# Nanobody variants against an Acetobacteraceae HIT domain-containing protein

The target is a HIT domain-containing protein from an Acetobacteraceae bacterium.

Target sequence: MVTPYDPNNIFAKIIKGAIPAKIIARNEYAIAFYNIQPQAKFHALVIPTGPYRNFSDFNVNASPKEHHAFWNLTQEVASLLEEHYLEETKDKNLAGFRLITNKGPASGQEVEHFHVHILGGEKLASLNTKA

Starting nanobody, numbered sequentially along the chain: QVQLQESGGGLVQAGGSLRLSCAASGRTSGIYWMGWFRKAPGKEREFVAAINWRSGSTYYADSVKGRFAFSRDNAKNTVYLQMNSLKPEDTAVYYCVASPRLLISINTESEYDYWGQGTQVTVSS

The predicted pose of the binder on its target:
Amino acid sequence: MVTPYDPNNIFAKIIKGAIPAKIIARNEYAIAFYNIQPQAKFHALVIPTGPYRNFSDFNVNASPKEHHAFWNLTQEVASLLEEHYLEETKDKNLAGFRLITNKGPASGQEVEHFHVHILGGEKLASLNTKA
Amino acid sequence: QVQLQESGGGLVQAGGSLRLSCAASGRTSGIYWMGWFRKAPGKEREFVAAINWRSGSTYYADSVKGRFAFSRDNAKNTVYLQMNSLKPEDTAVYYCVASPRLLISINTESEYDYWGQGTQVTVSS
């Protein structure tokens, strides 16, 4: 069963400027901003500006220009993170990052607007935590 | 220490254009971001534009996107804000800003350590 995209979700509101976000970078088709409840020392979200509910929706329905812009912005933020933490800590082992995207309730997706988490700035916990 | 000096402000009729300049001096090699904020009468200071000094990538507030263009001249340590199709609501004091930190929130004024004195832009109807 496919749930339609809800244009009133919190990420759609950030795109419209209806609620504020701390912007890291943006381009024509994507926005990167800090997560308000960070799960790591660095925790950002990258979202497309188009109305895609999850990775599958974005992958199937976004244009080539939207794909290019989204992943380029993701790389731009990851590069800023790596350079920053290498410079700040002098320890390349703390400059790595993890990308996470969730689809559906089993993965813990809470907002049905496609987003990729970028986590870093410290040694991250194991890939999956015990319940 | 970095000093920022704006120029190019003035009075212009609606629909007109102005070009603001901001010259940076001092220890400019450590700057990663430059930008513009503005303060209109009765309003809070707001983000206008930013440029990543290393990459040259530019970012704009929605209210100015398509009308304003931000550029740099590395040889002169100077950035420019070309303001076209000016409207009365663009009337404000415009501040050049700079940050020595790479990983910032570009639209948050507290991320910018260095501020110019401001230049007045007045757009008459």
């Amino acid at each position: 069963m496919v749930t339609p995209y809800d244009p009133n979700n919190i990420f759609a509101k950030i795109i419209k400027g209806a609620i504020p976000a701390k912007i890291i970078a943006r381009n024509e088709y994507a926005i990167a901003f800090y997560n308000i409840q960070p799960q790591a020392k660095f925790h950002a979200l990258v979202i497309p500006t188009g109305p895609y509910r999850n990775f599958s929706d974005f992958n199937v329905n976004a244009s080539p220009k939207e794909h290019h812009a989204f992943w380029n912005l993701t790389q731009e933020v990851a590069s800023l993170l790596e350079e920053h933490y290498l410079e700040e800590t002098k320890d390349k082992n703390l400059a790595g990052f993890r990308l996470i995207t969730n689809k559906g309730p089993a993965s813990g997706q809470e907002v049905e607007h496609f987003h990729v988490h970028i986590l870093g700035g410290e040694k991250l916990a194991s890939l999956n935590t015990k319940a | 220490q970095v000093q920022l000096q704006e120029s190019g402000g003035g009075l212009v009729q609606a629909g007109g254009s102005l070009r603001l300049s901001c010259a940076a001096s001092g220890r400019t090699s450590g700057i990663y971001w430059m930008g513009w904020f503005r303060k209109a009468p009765g309003k809070e200071r707001e983000f206008v534009a930013a440029i990543n000094w290393r990459s040259g990538s530019t970012y704009y507030a929605d209210s100015v996107k398509g009308r304003f263009a931000f550029s740099r001249d590395n040889a002169k340590n100077t950035v420019y804000l070309q303001m076209n199709s000016l409207k009365p609501e663009d009337t404000a004091v415009y501040y050049c800003v700079a940050s020595p930190r790479l990983l910032i929130s570009i639209n948050t004024e507290s991320e910018y350590d260095y501020w110019g004195q401001g230049t007045q832009v007045t757009v008459s109807s």

All structures here are modeled, and the binding outcomes are predictions from those models, not measurements.

## S105D

Changing S105 to aspartate in the binder's CDR3 makes predicted binding much weaker. The serine sits against target K22 and Y34 and hydrogen-bonds to the backbone of target I23. The variant cannot be placed reliably on the target, so its contacts are unknown. Despite the nearby lysine, a carboxylate may fit this spot poorly, since it cannot donate a hydrogen bond as a hydroxyl can.

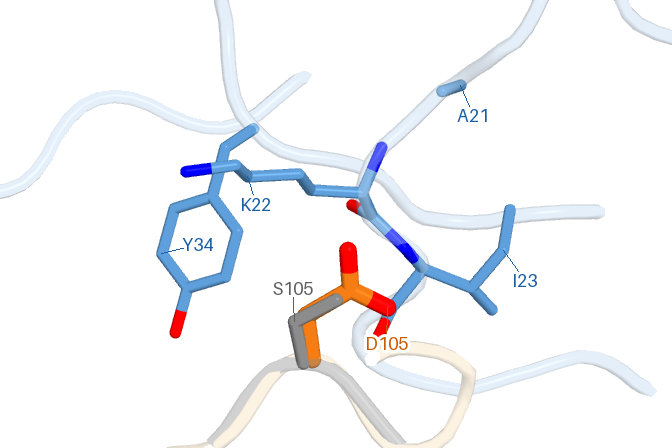
S105D laid onto the earlier design's pose, with the old side chain gray, the new one orange, and target A21, K22, I23 and Y34 blue. In every panel, a dashed line is a polar contact in that particular model; some don't hold up in repeat predictions, and the text doesn't count them.

## Y59R

Y59R, in CDR2, is predicted to diminish binding sharply. The tyrosine lies over target strand residues A25 and R26, and hydrogen-bonds to E76 on a target helix. With arginine, the model settles on no trustworthy binding orientation. Losing the ring and bringing a positive charge near target R26 are both plausible costs.

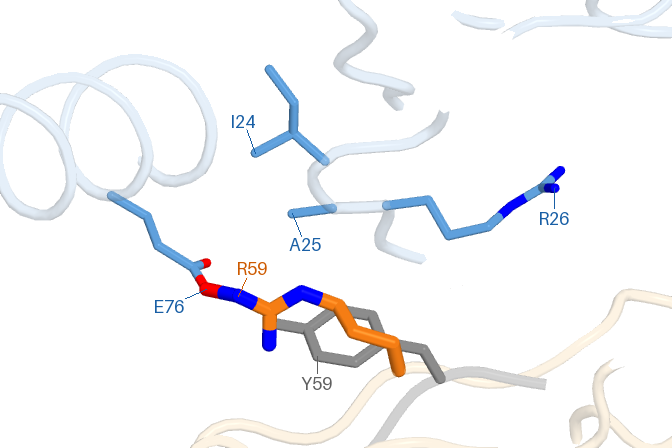
Y59R with target I24, A25, R26 and E76.

## N52R

With N52R, also in CDR2, predicted binding is much stronger. The asparagine only grazes target L80. Arginine lies along that leucine, hydrogen-bonds to target S79, including its backbone, and forms a salt bridge with target E83. A long, positively charged side chain seems well matched to a helix that mixes hydrophobic and acidic residues.

Nearby, binder W33 gains contact with target L80 and binder L102 with target H84, while binder Y32 trades its hydrogen bond to target E87 for packing against E88. This variant becomes the best design so far.

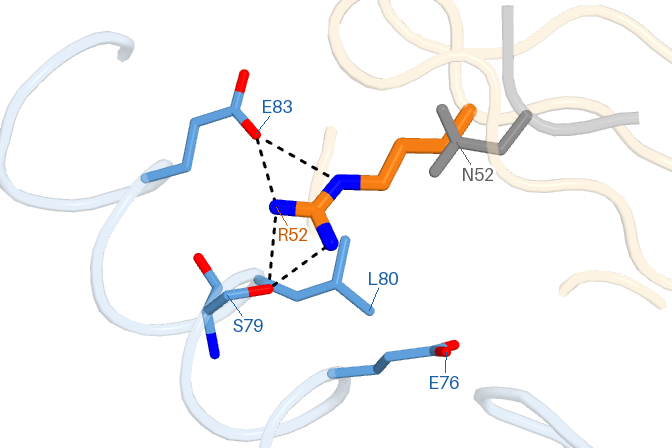
N52R with target E76, S79, L80 and E83.

## P100L

Predicted binding is weaker with P100L in CDR3. The proline hardly reaches target E88, and leucine makes no lasting contact. The effect may be indirect, with proline holding the loop in shape. Although a few contacts appear elsewhere, binder L102 loses a backbone hydrogen bond to target E88 and binder L103 leaves target L81. P100 stays.

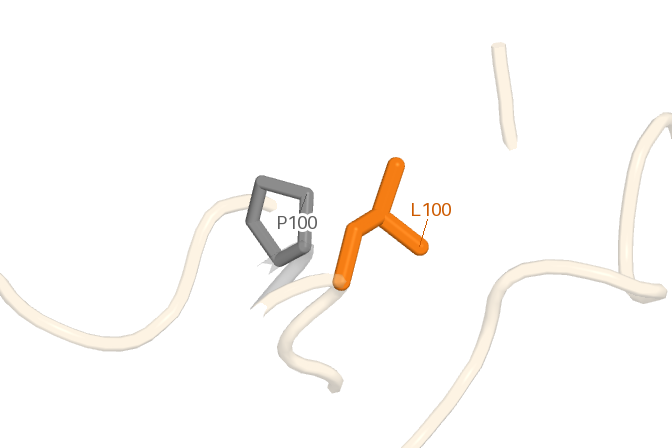
P100L, with no target residue close enough to be drawn.

## Y32K + P100L + L102V

Combining Y32K in CDR1 with P100L and L102V in CDR3 is predicted to diminish binding greatly. The new lysine forms a salt bridge with target E87, but V102 touches only target H84 and E87, giving up the leucine's contacts with L80 and E83 and its backbone hydrogen bond to E88. Hydrogen bonds from binder R52 to target S79 and from binder I104 to target Y34 also go, as does a salt bridge from binder R54 to target E87. P100L is unfavorable alone, but its share of this larger loss is unclear.

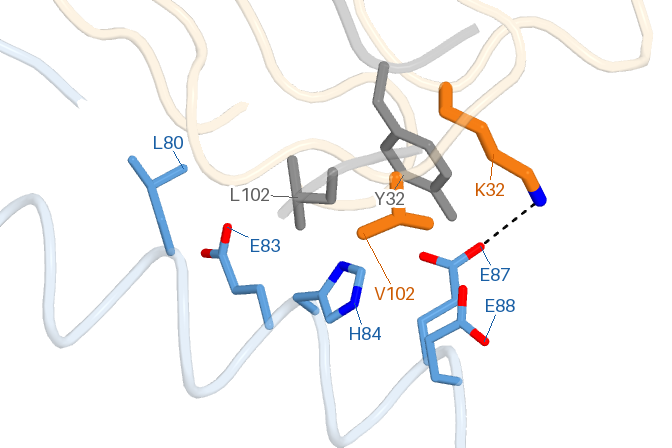
L102V and Y32K with target L80, E83, H84, E87 and E88.

## L102V

On its own, L102V gives weaker predicted binding than the best design so far. Valine still meets target L80, E83 and H84, keeps the backbone hydrogen bond to E88, and even packs against E88. These contacts do not explain the decline, and the change is not kept.

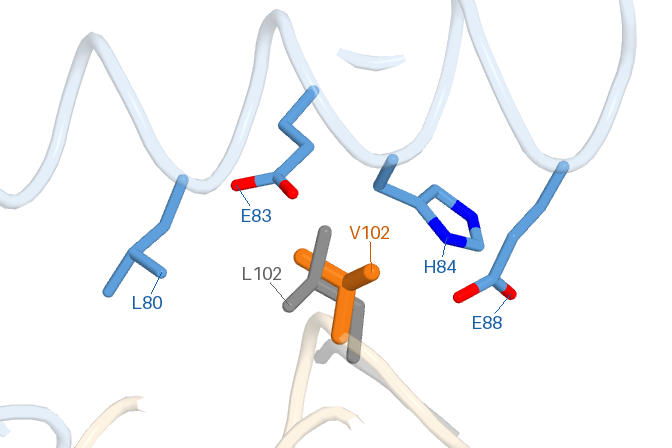
L102V with target L80, E83, H84 and E88.

## N107L

Replacing CDR3 residue N107 with leucine is predicted to diminish binding. The asparagine hydrogen-bonds to the backbone of target loop residues A21 and I23. Leucine preserves the packing against I23 but has no polar group to make those bonds, which probably accounts for the result. Farther away, binder Y32, W33 and L102 also lose contacts with the target's helical surface.

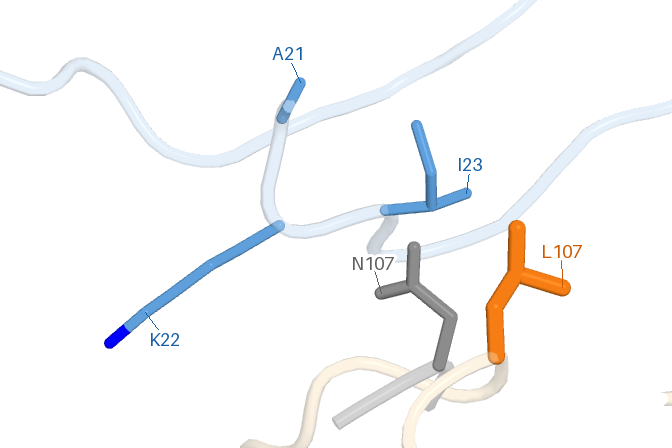
N107L with target A21, K22 and I23.

## Y32K + L102V + E111D

Together, Y32K, L102V and the CDR3 change E111D are predicted to boost binding. The contacts offer little explanation. K32 just brushes target E87, V102 retains only target E83 and H84, and binder position 111 has no persistent contact as either acid. Binder R54 gains packing against target E83 but loses its salt bridge to E87.

The added positive charge may suit this acidic patch. Still, Y32K and L102V also occur in the much weaker combination with P100L, and no single change can take the credit. All three are carried forward in the best design so far.

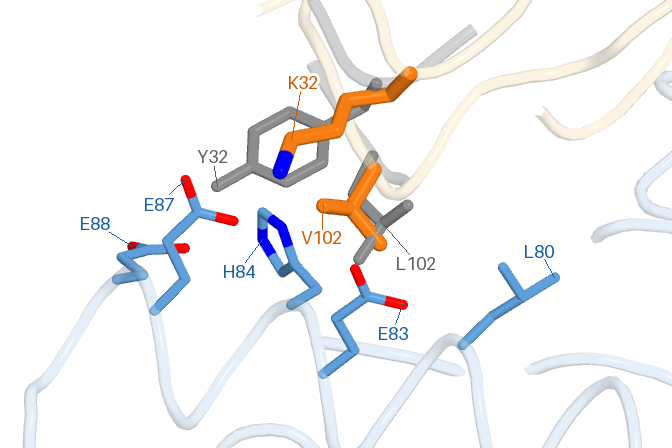
L102V and Y32K with target L80, E83, H84, E87 and E88.

## R54K + Y59I + I104P

Predicted binding is far weaker when the CDR2 changes R54K and Y59I accompany I104P in CDR3. R54 packs against target E83 and forms a salt bridge with it, whereas lysine, despite the same charge, holds no contact. I59 touches target R26 but lacks the tyrosine's contact with A25 and hydrogen bond to E76. Binder position 104 is peripheral before and after. The CDR2 losses are the likelier causes, though the three changes cannot be separated.

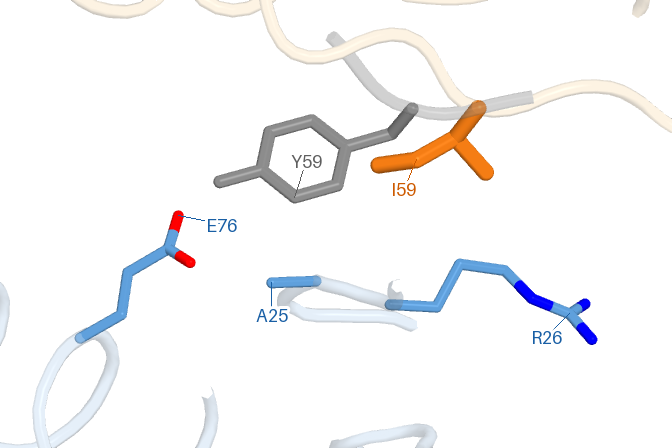
Y59I with target A25, R26 and E76.

## Y59L + V102P + T108N

The combination of Y59L, V102P and the CDR3 change T108N is predicted to diminish binding substantially. Leucine covers target A25 and R26 but cannot hydrogen-bond to E76. P102 meets target E83 and H84 as valine does, and N108 loses the threonine's faint contact with target K22. Binder K32 gains a salt bridge to target E83, evidently too little to compensate. Hydrophobic packing alone may not be enough at binder position 59.

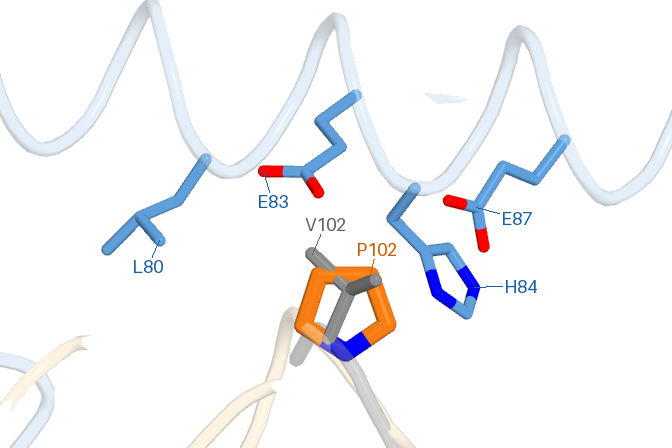
V102P with target L80, E83, H84 and E87.

## W33L

W33L, in CDR1, makes predicted binding stronger. The tryptophan rests on target L80, while leucine has no sustained contact, so the gain seems to come through its neighbors. Binder K32 now forms salt bridges with target E83 and E88, and binder R52 exchanges its salt bridge to E83 for a hydrogen bond to the backbone of target I24. Removing the bulky indole may give these long side chains room to rearrange. The best design so far now includes L33.

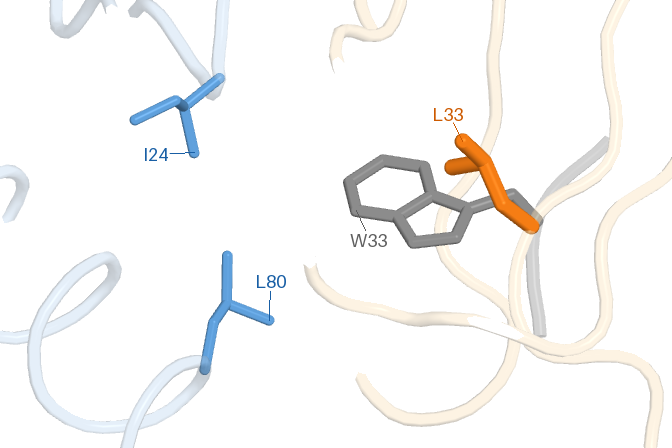
W33L with target I24 and L80.

## I104G + S105R + T108P

Three CDR3 changes, I104G, S105R and T108P, together give much weaker predicted binding. R105 packs against target K22, I23 and Y34, but it loses the serine's hydrogen bond to the I23 backbone and puts a positive charge beside K22. G104 scarcely touches target I24, P108 rests on K22, and binder K32 loses its salt bridges. Glycine and proline could both disturb the loop, so the arginine cannot be blamed alone, although the result fits a preference for a small, neutral residue at 105.

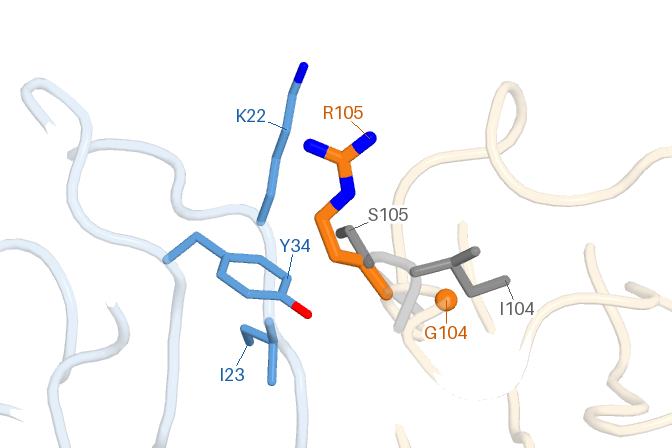
S105R and I104G with target K22, I23 and Y34.

## R52T + Y59H + T108I

With R52T, Y59H and T108I, predicted binding is again far weaker. Threonine gives up the arginine's packing on target L80 and its hydrogen bond to the I24 backbone, and only skims target E76. Histidine keeps the tyrosine's contact with target A25 and its bond to E76, and adds a hydrogen bond to the R26 backbone. Binder position 108 remains marginal, while binder K32 and R54 lose salt bridges to target E88 and E87, respectively. R52T is the leading suspect, but it is not isolated here.

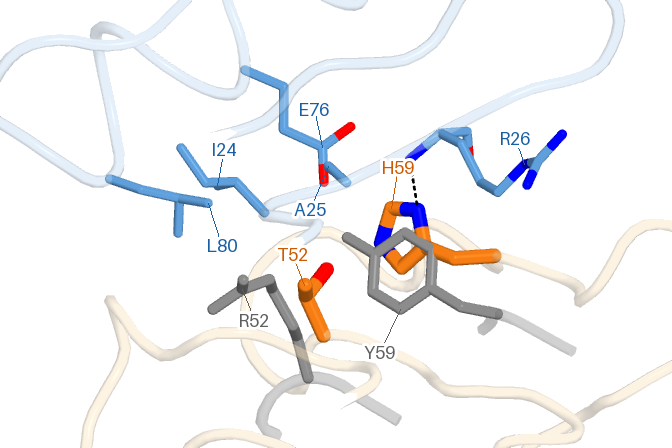
Y59H and R52T with target I24, A25, R26, E76 and L80.

## S57Q

S57Q, in CDR2, leaves predicted binding essentially unchanged. Serine and glutamine both make only glancing contact with target E76, so the extra length appears to add nothing. The best design so far keeps its serine.

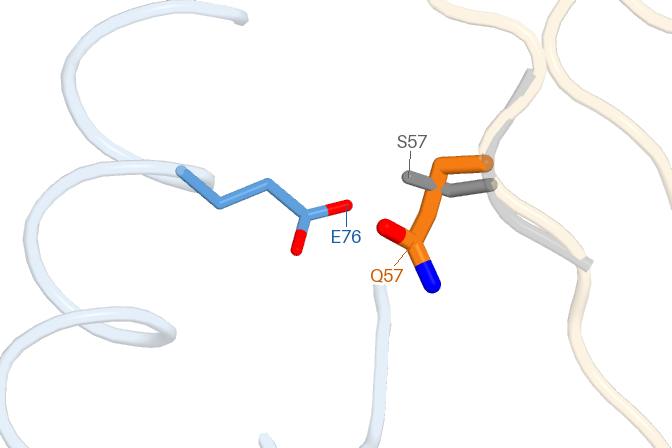
S57Q with target E76.

## R52K

The conservative change R52K is predicted to diminish binding markedly. Lysine still lies against target L80 and forms a salt bridge with target E76, but the hydrogen bond to the I24 backbone disappears. Binder K32 switches from target E88 to E87, and binder R54 loses its packing on E83 and its salt bridge to E87. Charge alone is apparently insufficient. Arginine's reach and broad hydrogen-bonding group probably explain why it does better here than lysine or asparagine.

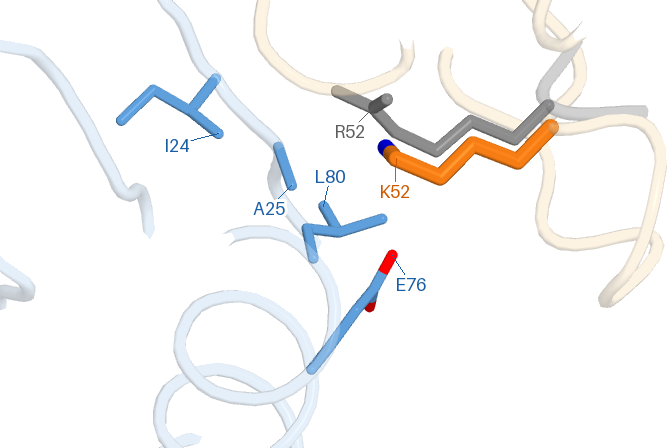
R52K with target I24, A25, E76 and L80.

## V102P

Predicted binding is weaker with V102P alone. In the best design so far, valine contacts target L80, E83, H84 and E88, and its backbone hydrogen-bonds to E88. Proline keeps only E83 and H84, and binder K32 again shifts from target E88 to E87. Proline has no backbone NH and restricts the loop's shape, either of which could contribute.

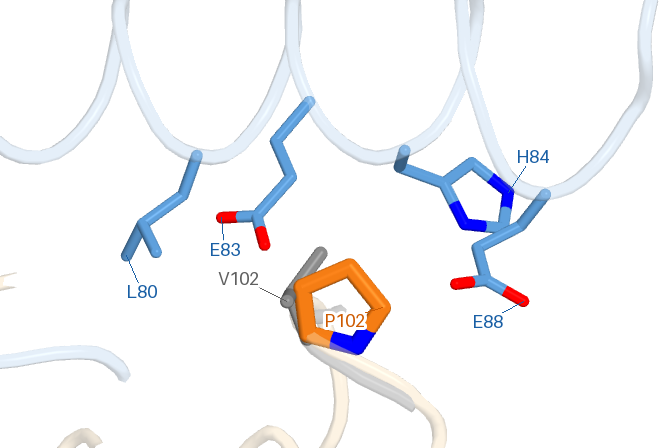
V102P with target L80, E83, H84 and E88.

## Y32K + W33L + N52R + L102V + E111D

The best design overall carries these five changes. Its predicted binding is much stronger than that of the starting nanobody, and its interface is modeled with confidence.

Final sequence: QVQLQESGGGLVQAGGSLRLSCAASGRTSGIKLMGWFRKAPGKEREFVAAIRWRSGSTYYADSVKGRFAFSRDNAKNTVYLQMNSLKPEDTAVYYCVASPRVLISINTESDYDYWGQGTQVTVSS

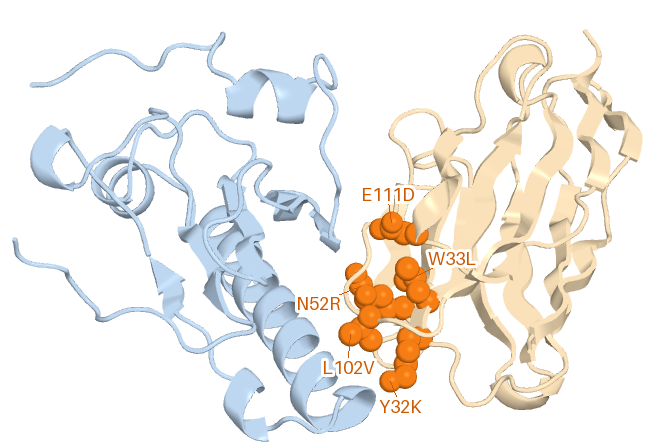
The whole final complex, with the target pale blue, the binder pale orange, and side chains that differ from the start as orange spheres.

## What this target wants from a binder

Facing the target's acidic E83, E87 and E88, the predictions favor positively charged binder residues, K32 and R54, although neither is tested alone. Arginine at binder position 52 has the clearest support, lying over target L80 and reaching the I24 backbone. Beside it, leucine at 33 does better than tryptophan.

The target's F42, L80, L81 and H84 are met by the hydrophobic binder residue L103, with an aliphatic residue at 102 alongside. Valine is favored over leucine there only in combination with Y32K + E111D. Binder Y59 provides a ring against target A25 and R26 and a hydrogen bond to E76, while framework D62 pairs with R26. Along the target's A21–I23 loop, the predictions favor neutral hydrogen-bonding side chains, binder S105 and N107, on either side of the backbone pairing made by I106.

The predictions argue against charge at binder position 105, arginine at 59 and probably aliphatic residues there too, lysine at 52, and leucine at 107. They also favor keeping proline at 100 and avoiding it at 102.